Binder replacements against a PepSY domain-containing protein

Target sequence: MKKIMMMACALALIGAPVMAQNRNCAPRDAVVERLQSKYAEAVHARGLAANGTMLEVWGSNESGSWTVTITTPQGLTCLVASGQSFEDVEPEPIVNEGDPT

Starting nanobody binder: QVQLVETGGGLVQAGGSLRLSCAASGNISSLYDLGWYRQAPGKQRELVAAIRPFDGLKYADSVQGRFTISRDNAKNAVYLQMNSLTPEDTAVYFCNAERFSSSGPRGRLEYWGQGTQVTVSS

The two are predicted to dock like this:
């Protein structure tokens, strides 16, 4: 009992974000379904952060609606930002003016 | 727990304006997706306007430029200003608040008002 309680407390304190800060969260499939059904948004960009968190940008060229999400390694997806006037931009070609790293 | 109550509906002539109000009994924080939906007889309920988390605005194509959704955080209220009304805008208008939550069914907490009738005469 004490070992289980200590492990649960330690995991809650170390591995969890502050609950009040990012409470607009649900399993990824639920978030995806709702962004698609309510706003007709699809993924336009994705990146993986060093801590294993995945950032995704969702957008609709038809409606202009967009959403930014983060997904934890455990599969919990949280809304970070949203807005209107979405624009899909093509990257400019990188020519010999910069040093690609 | 959130309860939503709509007011401001009624009968108006085409070309007229109405302002709908939605008072919330619980805190509708910036985490909520706030919206107005409408349902005309024999049609499915459709999204009219929404304020998304972080103040992202969404309008249905049919109301773009004529309707404005807004919120007043001090009054814990959501509004829909409806201008240049046409008979096609006749419907019951519903206020909605929803957010993602792992504890909610289908990953959501979702609240609706009872609706307010808007009737636009020609």
């Amino acid at each position: 009992m004490k070992k289980i309680m200590m492990m649960a407390c330690a995991l809650a304190l170390i591995g969890a974000p502050v609950m009040a800060q990012n409470r607009n969260c649900a399993p990824r499939d639920a978030v995806v379904e709702r962004l698609q059904s309510k706003y007709a948004e699809a993924v336009h960009a994705r990146g993986l952060a060093a801590n294993g968190t995945m950032l995704e940008v969702w957008g609709s060229n038809e409606s202009g609606s967009w959403t930014v999400t983060i997904t934890t390694p455990q599969g919990l997806t949280c809304l970070v930002a949203s807005g209107q006037s979405f624009e899909d931009v093509e990257p400019e070609p990188i020519v010999n003016e910069g040093d690609p790293t | 727990q959130v309860q939503l109550v709509e007011t401001g509906g009624g009968l108006v002539q085409a070309g007229g304006s109405l302002r709908l109000s939605c008072a919330a009994s619980g805190n509708i924080s910036s985490l909520y997706d706030l919206g107005w939906y409408r349902q005309a007889p024999g049609k499915q309920r459709e999204l009219v306007a929404a304020i998304r988390p972080f103040d992202g605005l969404k309008y249905a194509d049919s109301v773009q430029g004529r309707f404005t959704i807004s919120r007043d955080n001090a009054k814990n209220a959501v509004y829909l200003q409806m201008n240049s009304l046409t008979p096609e805008d006749t419907a019951v208008y519903f206020c909605n608040a929803e957010r993602f939550s792992s504890s909610g069914p289908r990953g959501r907490l979702e609240y609706w008002g009872q609706g307010t009738q808007v009737t636009v005469s020609s």

All structures and outcomes described here are computed predictions, and none has been measured in an experiment.

1. In the starting binder, the first incumbent, R99 hydrogen-bonds to the backbone of target R23, and G107 grazes target A26 and A30. Do R to Q at position 99 and G to Y at position 107 strengthen or weaken the predicted complex? They weaken it greatly, and the incumbent stays. The variant cannot be placed reliably on the target. A lost hydrogen bond or crowding by tyrosine could be responsible.

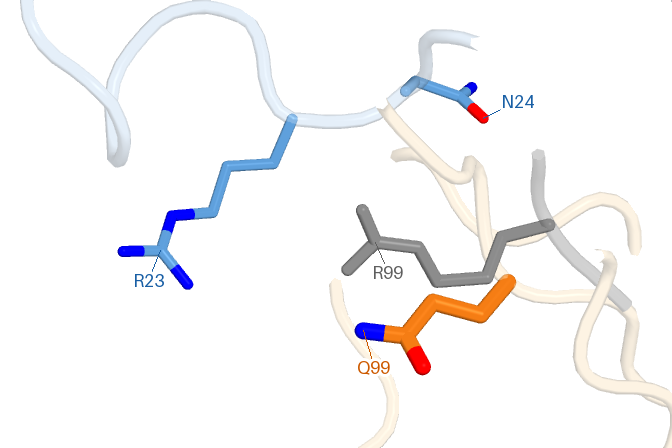
R to Q at position 99, overlaid on the earlier pose near target R23 and N24, with the old side chain gray, the new one orange and target residues blue. Each close-up shows one of several predicted models, with close polar atoms joined by dashes; the text follows the consensus of the predictions, so the two can differ.

2. Binder D33 forms a salt bridge with target K38 and a hydrogen bond with Y39, while binder E98 pairs with target R34 and K38. Is the target predicted to be bound less tightly after D to G at position 33 and E to L at position 98? Yes, far less tightly, so both are dropped. No dependable binding geometry emerges, probably because the target's basic patch loses its acidic partners.

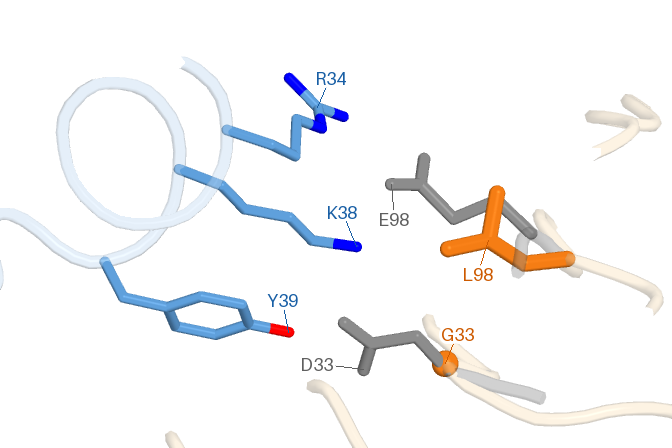
E to L at position 98 and D to G at position 33, overlaid on the earlier pose near target R34, K38 and Y39.

3. Binder G56 lightly brushes target S82 and G83, and binder L57 just reaches target Q84. What do G to A at position 56 and L to K at position 57 do to the modelled strength of the complex? They strengthen it, and this variant becomes the incumbent. A56 rests against target G83 and K57 still only skims Q84, while binder R52 loses its packing against target S82. The added methyl may fill a small gap, though lysine may also suit an exposed position better than leucine.

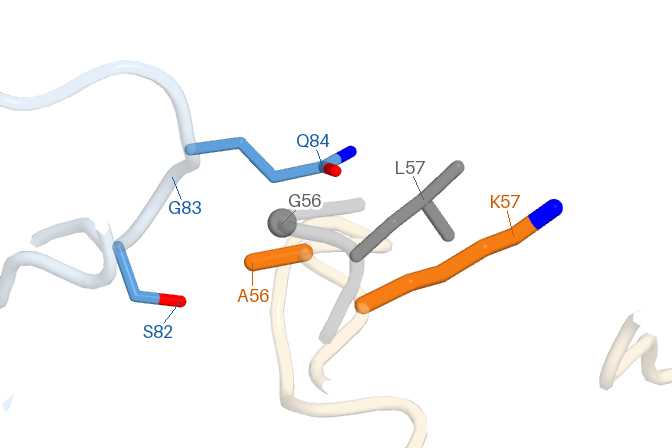
G to A at position 56 and L to K at position 57, with target S82, G83 and Q84.

4. Binder F54 lies against target V80 and A81, and binder S101 shares a backbone hydrogen bond with target C25. What do F to W at position 54 and S to D at position 101 do to predicted affinity? They raise it, and both are carried forward. W54 spans the target strand from L79 to S82, while D101 keeps the backbone bond. Wider coverage by the larger ring is a plausible cause, although aspartate may contribute.

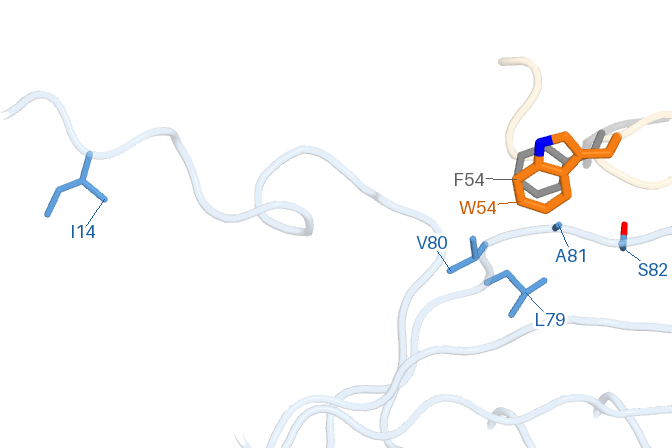
F to W at position 54, with target L79, V80, A81 and S82.

5. Binder W54 covers that strand, and binder R108 forms a salt bridge with target E33 while lying against the similarly charged R34. Do W to F at position 54 and R to Y at position 108 reduce predicted binding? Yes, and the incumbent stays. F54 reaches only target V80 and A81, and Y108 touches R34 without the salt bridge. Those losses apparently outweigh new contacts from binder D33 to target Y39 and binder Y37 to target K38.

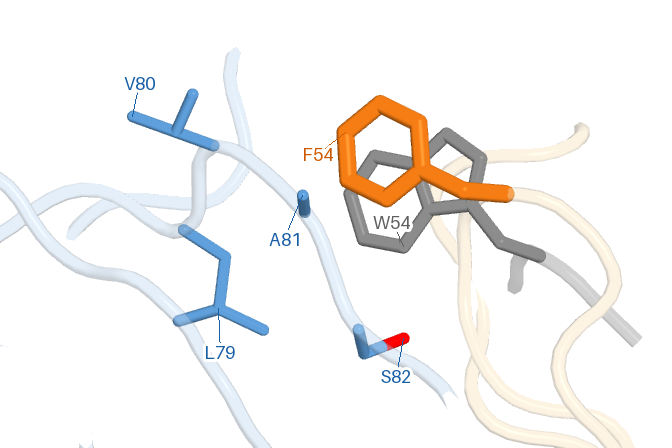
W to F at position 54, with target L79 through S82.

6. Binder L31 touches target R23 and bonds through its backbone to N24, while binder W54 lies along target L79 to S82. Which direction does computed binding move with L to T at position 31 and W to I at position 54? Downward, so neither is kept. T31 retains only the backbone bond, and I54 contacts only target A81. Both smaller side chains give up packing, which likely explains the decline.

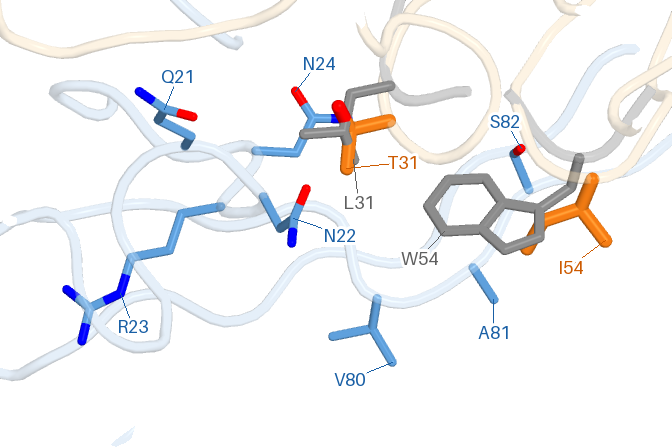
W to I at position 54 and L to T at position 31, with target R23, N24 and V80 through S82.

7. Binder R99 bonds to the backbone of target R23. Binder F100 nestles among target N24, C25, A26, V31, R34 and L79, with its backbone bonded to N24. Do R to D at position 99 and F to N at position 100 strengthen or weaken the modelled complex? They weaken it sharply and are discarded. No trustworthy placement is found. Small, polar asparagine probably cannot fill the ring's pocket, and the charge reversal may add to the damage.

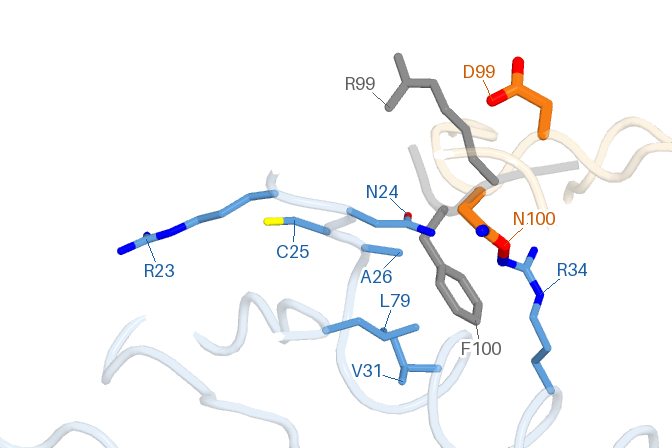
F to N at position 100 and R to D at position 99, with target R23 through A26, V31, R34 and L79.

8. Binder L31 contacts target R23 and N24, and binder F100 fills the pocket just described. Is the target expected to be held less tightly after L to V at position 31 and F to Y at position 100? No, about equally tightly, and the incumbent remains. V31 leans on target N24 instead of R23 and keeps its backbone bond, while Y100 reproduces the phenylalanine contacts. Both replacements seem to preserve the chemistry that matters.

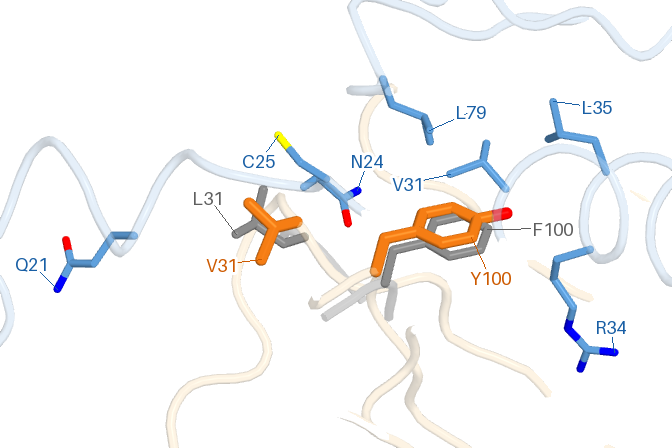
F to Y at position 100 and L to V at position 31, with target N24, C25, V31, R34 and L79.

9. Binder K58 rests against target Y39. What does K to V at position 58 do to the predicted strength of the complex? It strengthens it, giving a new incumbent. V58 keeps the contact, binder D33 and A50 now also press against target Y39, and binder E98 packs against target K38. A compact nonpolar side chain may let its neighbors settle closer, and removing a positive charge near the target's basic patch may help too.

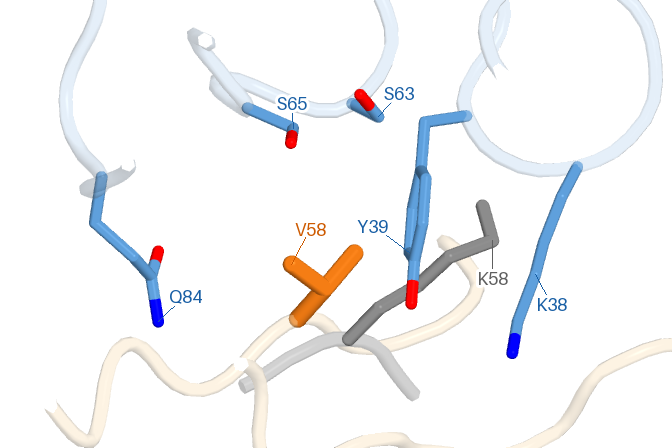
K to V at position 58, with target K38, Y39, S63 and S65.

10. Binder A56 sits against target G83. What does A to H at position 56 do to computed affinity? It lowers it, so alanine stays. H56 touches target S65, G83 and Q84 and hydrogen-bonds to the G83 backbone. However, binder R52 loses its bond to the backbone of target W66, and binder L31 and D33 lose packing against target N24 and Y39, respectively. The bulkier ring appears to gain local contacts by unsettling the wider interface.

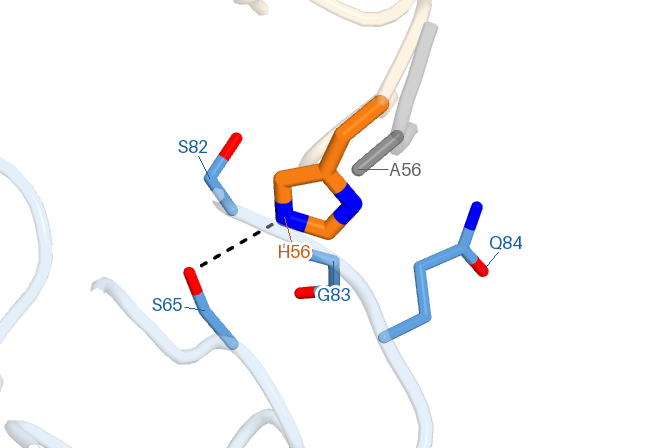
A to H at position 56, with target S65, S82, G83 and Q84.

11. Binder S102 bonds backbone to backbone with target C25, and binder R106 only grazes target A30. Do S to R at position 102 and R to I at position 106 reduce modelled binding? Yes, and neither is adopted. R102 keeps the backbone bond and adds contact with target L76, while I106 remains at the fringe of A30. These contacts do not explain the decline.

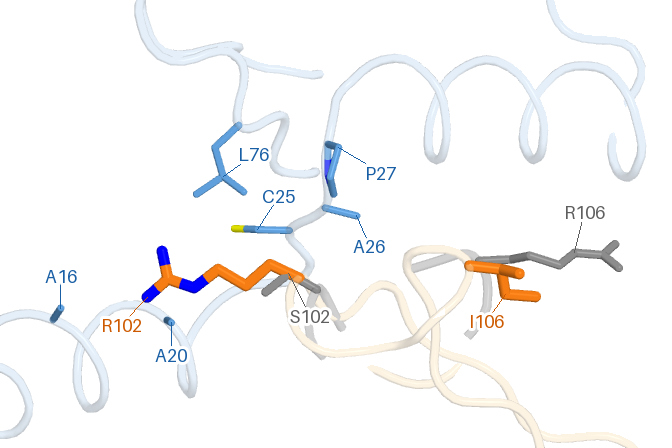
S to R at position 102 and R to I at position 106, with target C25, A26, P27 and L76.

12. In the incumbent, which now carries V58, W54 still covers target L79 to S82, and R108 meets target E33 and R34. Which direction does predicted binding move with W to F at position 54 and R to Y at position 108 in this setting? Downward, as in variant 5, and the incumbent holds. Contact with target L79 and S82 again disappears, along with the E33 salt bridge. Either loss could account for the result.

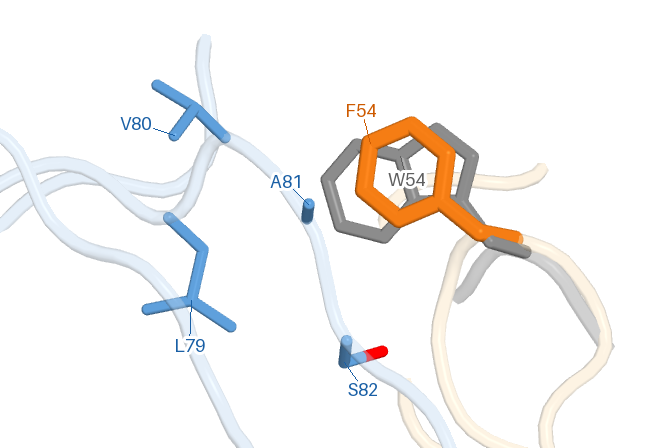
W to F at position 54, beside target L79, V80, A81 and S82.

13. Binder R52 lies against target Y39, forms a salt bridge with E41, and hydrogen-bonds to S65, T67 and the W66 backbone. Does R to K at position 52 strengthen or weaken the computed complex? It does neither appreciably, so arginine stays. K52 makes the same contacts, though binder E98 loses its packing against target K38. A long, positively charged hydrogen-bond donor of either kind seems to serve here.

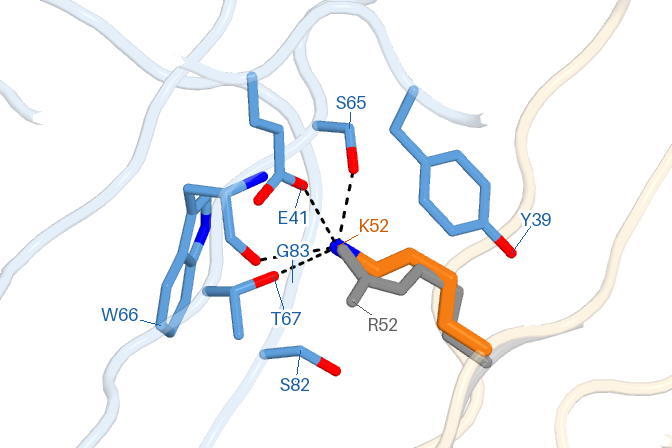
R to K at position 52, with target Y39, E41, S65, W66 and T67.

14. Binder F100 occupies the pocket around target V31 and L79, and binder R106 brushes target A30. What do F to M at position 100 and R to H at position 106 do to expected affinity? They lower it and are set aside. M100 keeps the pocket contacts and adds target A30, which H106 only skims, but binder D33 and A50 lose packing against target Y39. Flexible methionine may brace the interface less well than a ring, though losing R106 could also matter, as in variant 11.

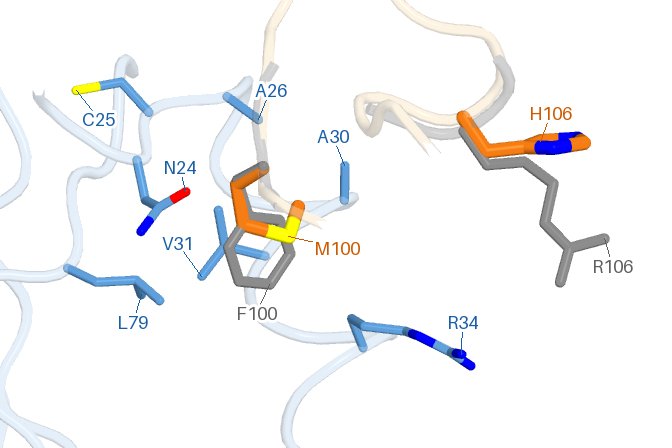
F to M at position 100 and R to H at position 106, with target N24, A30, V31, R34 and L79.

15. Binder D33 engages target K38 and Y39, and binder A56 touches target G83. Do D to K at position 33 and A to Y at position 56 reduce predicted binding? Yes, severely, and the incumbent is unchanged. The variant has no reliable bound arrangement. Lysine would likely repel target K38, and tyrosine may be too large for its site.

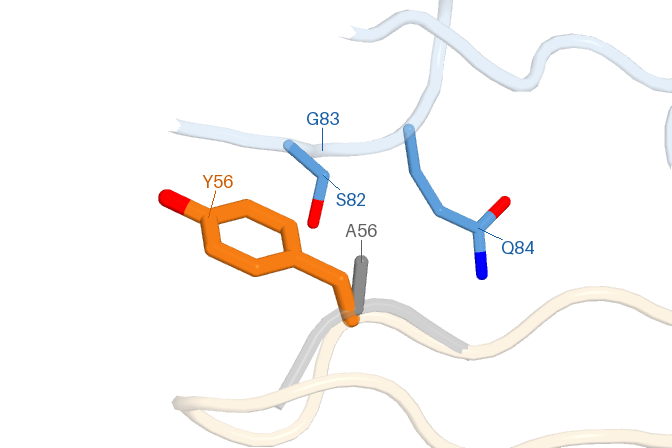
A to Y at position 56, overlaid on the earlier pose near target S82, G83 and Q84.

16. Binder A56 meets target G83, while binder G107 makes glancing contact with target A26 and A30. Which direction does modelled binding move with A to N at position 56 and G to L at position 107? Downward, so both are dropped. N56 hydrogen-bonds to target S65, S82, Q84 and the G83 backbone, and L107 lies against target P27 and A30. Yet hydrogen bonds from binder Y37 to target R34 and binder R52 to target W66 vanish. Added bulk at either position may displace more useful interactions.

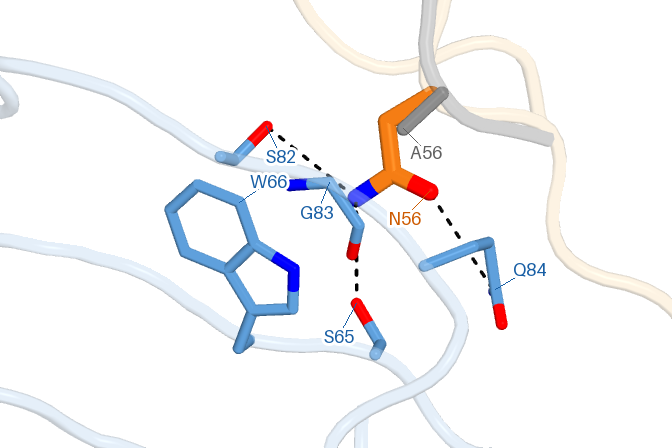
A to N at position 56, with target S65, W66, S82, G83 and Q84.

17. Binder E98 forms salt bridges with target R34 and K38, and binder G107 just reaches target A26 and A30. Do E to N at position 98 and G to F at position 107 strengthen or weaken the predicted complex? They weaken it greatly, and the incumbent stays. N98 offers only a hydrogen bond to target R34, while F107 covers target A26, P27 and A30. Binder E110 gains a salt bridge with target R34, but bonds from binder Y37 to target R34 and binder D101 to target C25 are lost. Missing charge pairs and a loop shifted by the ring are both plausible causes.

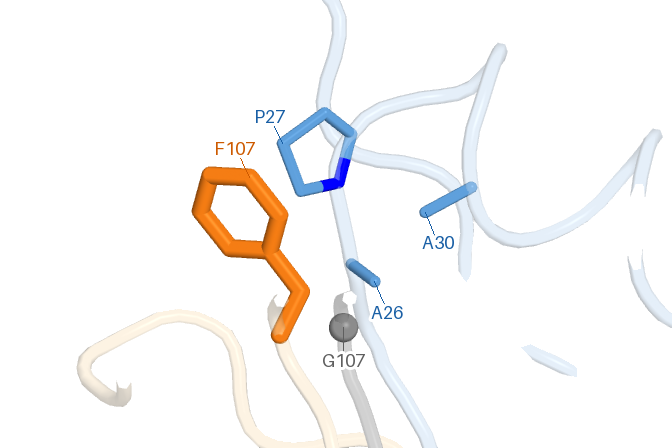
G to F at position 107, with target A26, P27 and A30.

The best design overall is variant 9, which carries W54, A56, K57, V58 and D101. It is predicted to bind far better than the starting binder, and its interface is modelled with confidence.

Final sequence: QVQLVETGGGLVQAGGSLRLSCAASGNISSLYDLGWYRQAPGKQRELVAAIRPWDAKVYADSVQGRFTISRDNAKNAVYLQMNSLTPEDTAVYFCNAERFDSSGPRGRLEYWGQGTQVTVSS

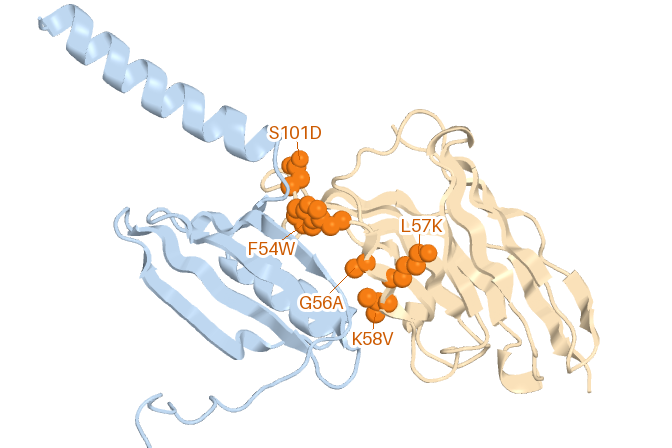
The whole final complex, with the target pale blue, the binder pale orange and side chains that differ from the start as orange spheres.

The predictions favor a binder that complements the target's charges. Acidic binder residues at 33 and 98 face the basic patch at target R34 and K38, arginine or lysine at binder position 52 meets target E41, and binder R108 pairs with target E33. They also favor aromatic side chains, with tryptophan at 54 along the target's L79 to S82 strand and phenylalanine or tyrosine at 100 in the pocket by target V31. Compact residues complete the fit: valine at 58 against target Y39 and alanine at 56 against target G83. Binder positions 99 to 102 hold target R23 to C25, largely through backbone hydrogen bonds.

The predictions disfavor removing or reversing the acidic charges, giving up the aromatic rings, and adding bulk at 56 beyond alanine. Variants that enlarge binder G107 or replace R99 or R106 also fare worse. Only positions 52, 56 and 58 are tested alone, so the other preferences are inferred from paired replacements. Extra local contacts do not improve predicted binding in these variants when they come at the cost of established hydrogen bonds elsewhere.